Student: The target is the ATP synthase epsilon chain from Desulfurella: MEKINCTIVTPEKLIVSKEVDQVIAPGIVGEFGVLPNHVPFISILDVGVVKLFYDNLQDKYVVAGGYLEFDNNVANILCDEVFTKDNVTKEEANKALSELESKLNEEKPNTSEYENINKDLLKYKYILNVLFEGEK

The starting design is an antibody Fv: VH: QVQLVQSGAEVKKPGASVKVSCKAFGYTFTDYAIHWVRQAPGQGLEWVGWIIPEVGLTRYAQKFQGRVTMTRDTSISTAYMELSRLRSDDTAVYYCARATGLNGRYPFDYWGQGTMVTVSS VL: DIQMTQSPSSVSASVGDRVTIACQASQSIGTKLNWYQQRPGKAPQLLIYKASTLHSGVPSRFSGSGSGTDFTLTINSLQPEDFATYYCQQYLIFQVTFGGGTKLEIK

Computed backbone of the complex, before any changes:
Amino acid sequence: MEKINCTIVTPEKLIVSKEVDQVIAPGIVGEFGVLPNHVPFISILDVGVVKLFYDNLQDKYVVAGGYLEFDNNVANILCDEVFTKDNVTKEEANKALSELESKLNEEKPNTSEYENINKDLLKYKYILNVLFEGEK
Amino acid sequence: QVQLVQSGAEVKKPGASVKVSCKAFGYTFTDYAIHWVRQAPGQGLEWVGWIIPEVGLTRYAQKFQGRVTMTRDTSISTAYMELSRLRSDDTAVYYCARATGLNGRYPFDYWGQGTMVTVSS
Amino acid sequence: DIQMTQSPSSVSASVGDRVTIACQASQSIGTKLNWYQQRPGKAPQLLIYKASTLHSGVPSRFSGSGSGTDFTLTINSLQPEDFATYYCQQYLIFQVTFGGGTKLEIK
Repeated sequence: MEKINCTIVTPEKLIVSKEVDQVIAPGIVGEFGVLPNHVPFISILDVGVVKLFYDNLQDKYVVAGGYLEFDNNVANILCDEVFTKDNVTKEEANKALSELESKLNEEKPNTSEYENINKDLLKYKYILNVLFEGEK
Repeated sequence: QVQLVQSGAEVKKPGASVKVSCKAFGYTFTDYAIHWVRQAPGQGLEWVGWIIPEVGLTRYAQKFQGRVTMTRDTSISTAYMELSRLRSDDTAVYYCARATGLNGRYPFDYWGQGTMVTVSS
Repeated sequence: DIQMTQSPSSVSASVGDRVTIACQASQSIGTKLNWYQQRPGKAPQLLIYKASTLHSGVPSRFSGSGSGTDFTLTINSLQPEDFATYYCQQYLIFQVTFGGGTKLEIK
């Protein structure tokens, strides 16, 4: 059965390189999936969750800003930020969320700063809900 | 103790190629991206591209697409930048630099000493 | 691509002066901006990252400020070793762009 060679990177380093059966990614117009032998394409990613499916297992990565390139069963996912349980704690995420909520109350809606704060809020909500669900 | 050491100066004719090396010391080479930046005489800094050494993934500035190739040899902790079809306006000092993920801000915290590439007939 | 504009292109100043260098982005980059110092004949060195955070070992006379599109680097008491060219750099969505540089010369 054919696989996708999936690589997730940040400007600093490799996050993961793995053979997978399917990639699910957060596109700017909605979540999308990639299976082996999909046509070549490039997609800009929104803040959300990249899911890697392999051997009846699933890995999840919270991403913020980036794009996915696919060609010849190679998926390269280049993101400004990638979060896993290994590089962020629940305490750090809760603190960041609280600080961002305070900043948001000080900004006018429909400004670029308001929208940037909201994207950061959504990022930490994904971190808490996806990486730390069920943890106190 | 972190150090990037580059290969020596090169003089080339138009149409030739040049390959500049950048050897890393004092850290785990595969843990950090290497970026390449050039500076023409009397001019500012210009980003050329980057490589993720662990897997060899590269990206190049649009200006250099089709003429630049970045590679690495992880066994000797060395990155390479090759620029082909050289022309006189490629005359510059070429730097390698390490990117770090300081709070997601990815500054270039260590730079090589630079490699002068001169392209003249 | 995001364009970065630095001003002035050069400035002459005396030891002890306060100098301010500006950097403008063509679109909002949040705080994804770094500053580098390049002394003559040397490679650039990281000075400030995240718009305002001093890199380890950088003297406190340097400061950075700004977010969005408008950023400044300030040297509060110019020293002889500060004569250099200063570059801003942005890195939004893997687009690394440098400003044109500001050369600081002794008067």

How does it sit?

Tutor: All structures and outcomes here are computed, not measured. Numbering is sequential along each chain; antibody residues are marked heavy or light, and unmarked residues are the target's. Heavy Tyr32, heavy Ala33, heavy Gly101 and heavy Tyr106 surround Glu12 in a target loop. Heavy CDR2 covers neighbouring strands, while the light chain reaches Pro11, Leu78 and Asp80.

Student: What does the first trial, heavy Ile52Leu + heavy Arg59Gln, do?

Tutor: The isoleucine rests against Lys13 and Leu14; the arginine contacts Leu78, hydrogen-bonds to Tyr67 and pairs with Glu69. Predicted affinity falls sharply, leaving no reliable pose. Altered branching or lost charge could be responsible.

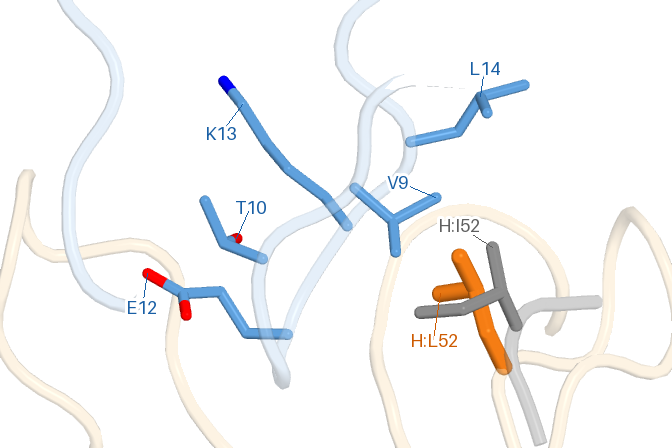
Heavy Ile52Leu near Lys13 and Leu14, with the old side chain gray, the new one orange and target residues blue. Here and below, any dashes link polar atoms that lie close in one sampled model; the text counts only contacts that most of the models share.

Student: And heavy Ile52Thr + heavy Val55Ala + heavy Leu57Ile?

Tutor: Together the original residues cover Val9, Lys13, Leu14 and Asn76. This ranks far worse and cannot be placed confidently. Shrinking two side chains probably uncovers hydrophobic Leu14.

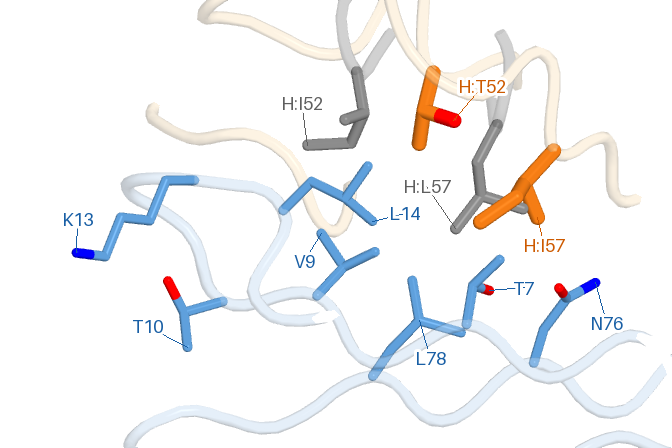
Heavy Leu57Ile and heavy Ile52Thr beside Val9, Leu14 and Asn76.

Student: What about heavy Asp31Glu + light Phe94Ser?

Tutor: The aspartate grazes Glu12 and Lys13, while the phenylalanine contacts Thr10, Pro11, Leu78 and Cys79. Predicted affinity is much lower, and the pose uncertain. Serine may offer too little in exchange for the ring, though neither substitution is tested alone.

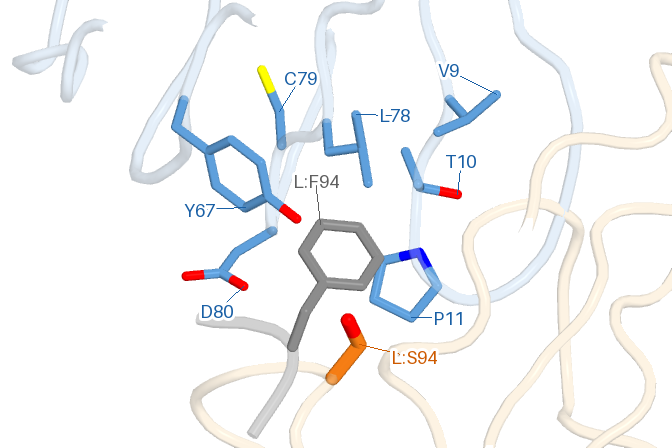
Light Phe94Ser near Pro11 and Leu78, with the variant overlaid on the earlier pose.

Student: How does heavy Thr100Val + heavy Gly101Lys + heavy Pro107Val fare?

Tutor: The threonine brushes Glu12, the glycine's backbone hydrogen-bonds to it, and the proline has no stable contact. Predicted affinity rises greatly, making this the working design. The new residues keep the same contacts, while light Ile93 loses its Asp80 bond and heavy Tyr106 leaves Thr10. Contacts don't explain the gain; heavy CDR3's conformational preferences might.

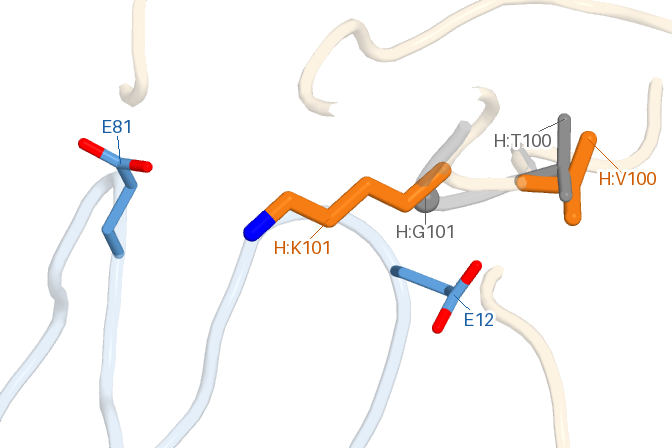
Heavy Gly101Lys and heavy Thr100Val with Glu12 and Glu81.

Student: From there, what of heavy Asp31Gly + heavy Ala33Thr + heavy Arg59Asn?

Tutor: The aspartate skims Glu12 and Lys13, the alanine bonds backbone to backbone with Glu12, and the arginine holds Tyr67 and Glu69. The variant ranks worse. Threonine adds hydrogen bonds to the loop's backbone, but asparagine hardly reaches Tyr67 and loses the salt bridge, and heavy Ile52 leaves Lys13 and Leu14. Those losses probably outweigh the additions.

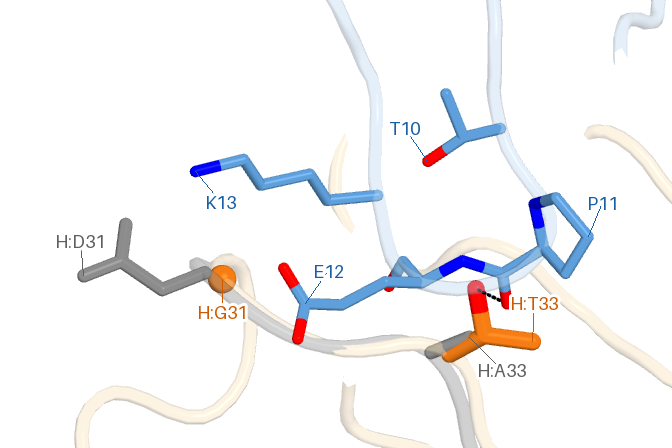
Heavy Ala33Thr and heavy Asp31Gly beside Pro11, Glu12 and Lys13.

Student: And heavy Asp31Asn + heavy Leu57Phe?

Tutor: The aspartate lies at the fringe of Glu12 and Lys13, and the leucine touches Val9. The pair is predicted to be neutral and is not kept. Phenylalanine additionally reaches Asn76 and Leu78, so broader contact need not bring a benefit.

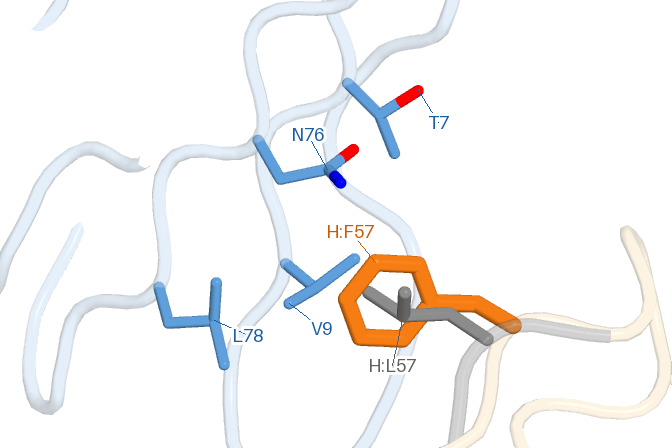
Heavy Leu57Phe with Val9, Asn76 and Leu78.

Student: What happens with heavy Ile52Glu + heavy Ala99Ser + light Phe94Asn?

Tutor: The isoleucine covers Val9, Lys13 and Leu14, the alanine grazes Pro11 and Glu12, and the phenylalanine meets Leu78. This is predicted to bind far worse, with no dependable pose. Burying a charge against Val9 and Leu14 is one plausible cost.

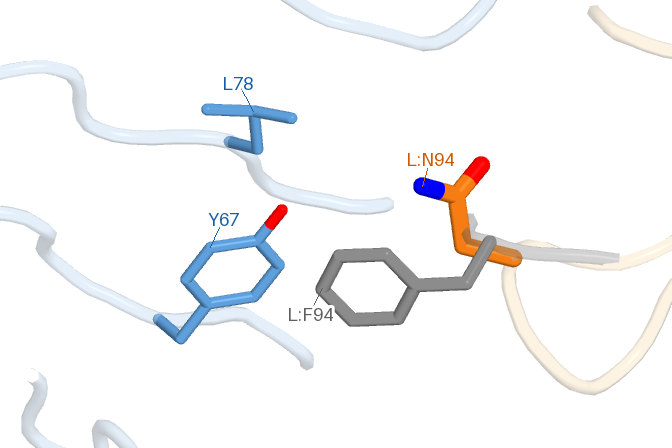
Light Phe94Asn near Tyr67 and Leu78, with the variant superimposed on the earlier pose.

Student: How about heavy Val55Leu + light Phe94Leu?

Tutor: The valine lies against Leu14, the phenylalanine against Leu78. Predicted affinity falls steeply. Heavy Leu55 keeps Leu14, but light Leu94 shifts to Tyr67 and heavy Leu57 loses Val9. Despite new contacts elsewhere, the strands may be covered less snugly.

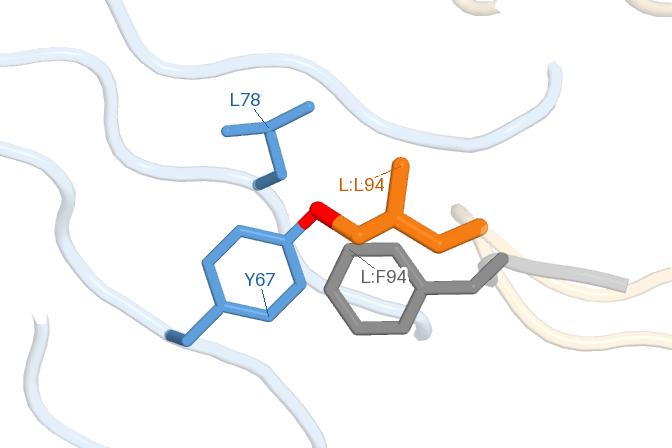
Light Phe94Leu beside Tyr67 and Leu78.

Student: And heavy Tyr106Trp + light Ile93Lys?

Tutor: The tyrosine spans Pro11, Glu12 and Asp80, hydrogen-bonding to Asp80's backbone; the isoleucine touches Tyr67. The combination is predicted to be deleterious. Lysine's backbone bonds to Asp80, but tryptophan retains only Pro11. Bulkier and without a hydroxyl, it probably bridges the two target loops poorly.

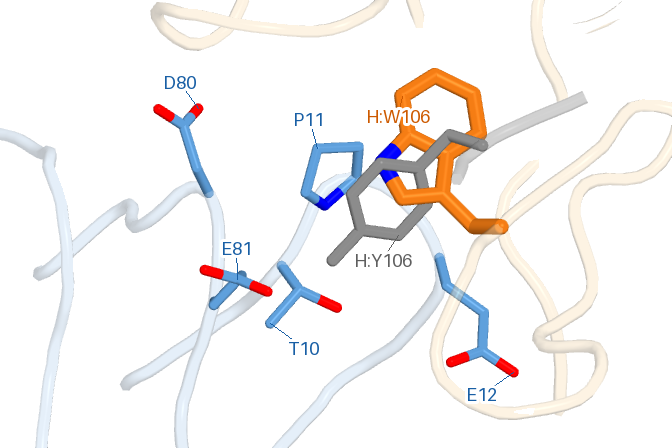
Heavy Tyr106Trp with Pro11, Glu12 and Asp80.

Student: What does heavy Leu57His + light Tyr91Leu + light Phe94Lys give?

Tutor: Beforehand, the leucine meets Val9, the phenylalanine meets Leu78, and the tyrosine has no lasting contact. This ranks better and becomes the working design. Heavy His57 now touches Thr7, light Leu91 reaches Pro11, and light Lys94 lies along Tyr67. Heavy His35 also bonds to Pro11's backbone, and light Ser28 to Asn116. Closer enclosure of Pro11 may help, and light position 94 evidently need not be aromatic.

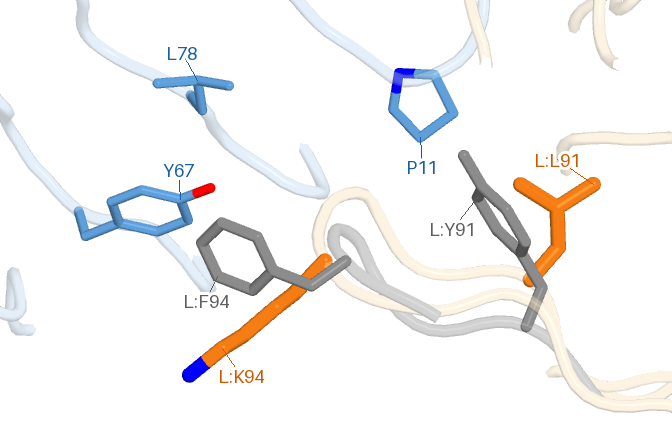
Light Phe94Lys and light Tyr91Leu with Pro11, Tyr67 and Leu78.

Student: What about heavy Lys101Leu + heavy Val107Ala + light Leu92Thr?

Tutor: The lysine's backbone bonds to Glu12, the valine makes no consistent contact, and the leucine touches Asp80. Predicted affinity is lower. The contacts persist and so offer no explanation, although losing positive charge near acidic residues could matter.

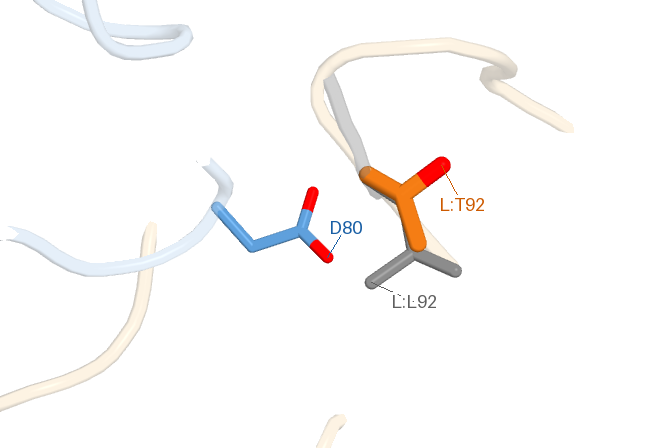
Light Leu92Thr beside Asp80.

Student: And heavy Val100Leu + light Leu91Tyr + light Leu92Ile?

Tutor: The valine brushes Glu12, while the leucines rest on Pro11 and Asp80 respectively. The trial ranks far worse. Light Tyr91 loses Pro11, light Ile92 scarcely reaches Asp80, and heavy Tyr106 leaves Thr10. Looser packing around the loops seems to outweigh a new bond from heavy His57 to Asn76.

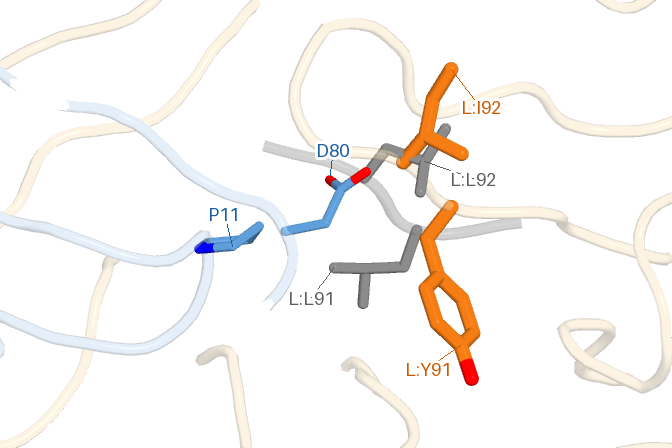
Light Leu92Ile and light Leu91Tyr near Pro11 and Asp80.

Student: How does heavy Ile52Lys + light Lys94Asn compare?

Tutor: The isoleucine sits against Val9, Lys13 and Leu14, the original lysine against Tyr67. It is predicted to bind much worse, and no trustworthy pose emerges. A charge may suit the hydrophobic patch poorly, though asparagine could also be too short for Tyr67.

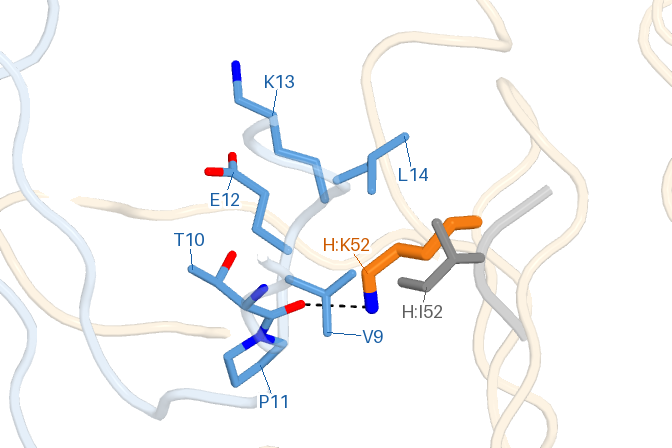
Heavy Ile52Lys with Val9, Lys13 and Leu14.

Student: What of heavy Lys101Arg + light Leu91Ile?

Tutor: The lysine holds Glu12 through its backbone, and the leucine contacts Pro11. Predicted affinity is higher, so both substitutions enter the working design. Those contacts survive, and arginine adds a hydrogen bond to Asn87's backbone. Its far-reaching guanidinium group may explain the gain, but isoleucine's shape could contribute.

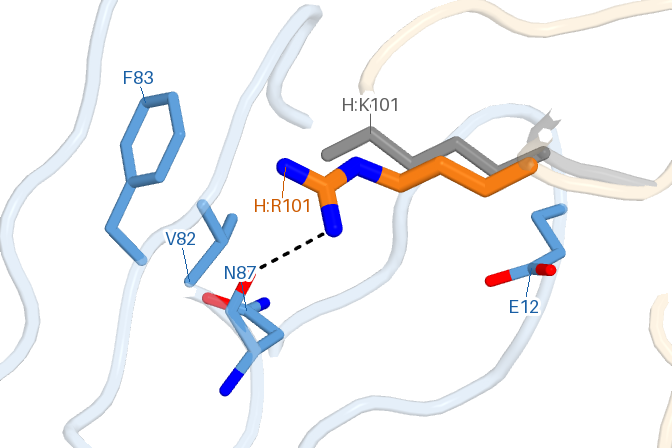
Heavy Lys101Arg with Glu12, Phe83 and Asn87.

Student: And light Ser28Arg + light Ile29Val + light Ile93Asp?

Tutor: The serine hydrogen-bonds to helical Ser112, Glu113 and Asn116, and light Ile29 grazes Asn116. Light Ile93 now nestles among Val9 to Pro11 and Leu78 to Asp80. The set is predicted to be strongly deleterious. Arginine trades the serine's bonds for a Glu113 salt bridge, aspartate loses the packing and brings like charge near Asp80, and heavy Arg59 loses Glu69. Repulsion and lost packing probably both count.

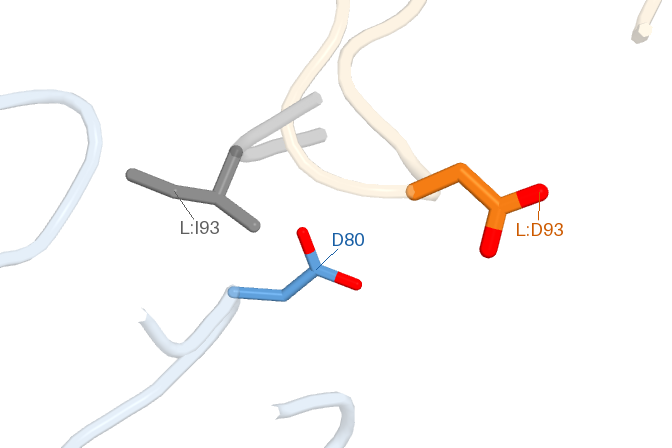
Light Ile93Asp beside Asp80, with the old binder overlaid on the new pose.

Student: What does heavy Ala33Pro + heavy Arg101Gly do?

Tutor: Both original backbones bond to Glu12, and the arginine also reaches Asn87. Predicted affinity falls heavily, with no credible pose. Proline lacks a backbone amide hydrogen and may disrupt the Glu12 pairing, while glycine gives up the charged side chain.

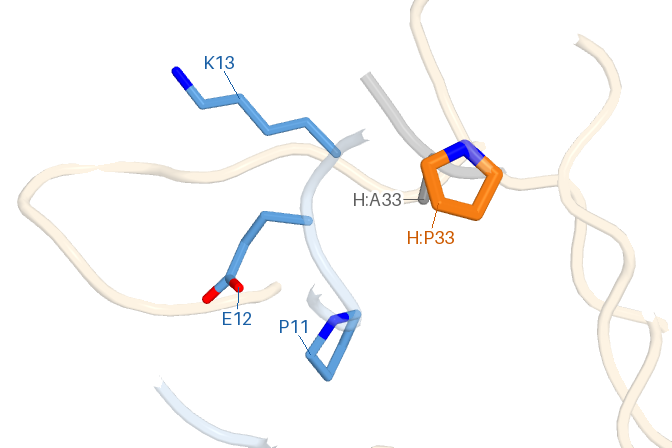
Heavy Ala33Pro near Pro11, Glu12 and Lys13.

Student: Which design ranks best overall?

Tutor: The one carrying heavy Leu57His + heavy Thr100Val + heavy Gly101Arg + heavy Pro107Val + light Tyr91Ile + light Phe94Lys. It ranks far better than the start, with a confidently modelled interface.

Its sequence is: VH: QVQLVQSGAEVKKPGASVKVSCKAFGYTFTDYAIHWVRQAPGQGLEWVGWIIPEVGHTRYAQKFQGRVTMTRDTSISTAYMELSRLRSDDTAVYYCARAVRLNGRYVFDYWGQGTMVTVSS VL: DIQMTQSPSSVSASVGDRVTIACQASQSIGTKLNWYQQRPGKAPQLLIYKASTLHSGVPSRFSGSGSGTDFTLTINSLQPEDFATYYCQQILIKQVTFGGGTKLEIK

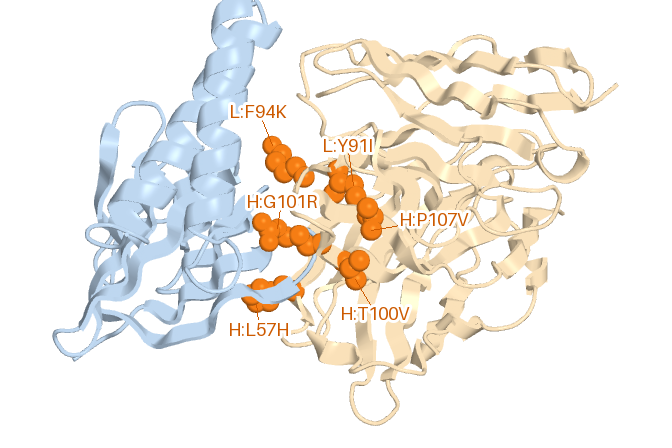
The whole final complex, with the target pale blue, the binder pale orange and side chains differing from the start as orange spheres.

Student: So what does this target want from a binder?

Tutor: Substitutions come in groups, so individual preferences are inferences. The predictions favor enclosing Pro11 and Glu12, with backbone bonds from heavy Ala33 and heavy position 101, preferably arginine, and an aliphatic residue at light 91. Heavy Tyr106 bridges to Asp80, where light Leu92 and light Ile93 also pack.

On the strands, they favor hydrophobic heavy Ile52 and heavy Val55 over Leu14, and positive heavy Arg59 opposite Glu69. Light 94 accommodates phenylalanine or lysine, depending on its neighbours, and small, polar light Ser28 suits the helix.

They disfavor replacing heavy Ile52, even with leucine, as well as proline at heavy 33, tryptophan at heavy 106, shorter residues at light 94, and negative charge facing Asp80.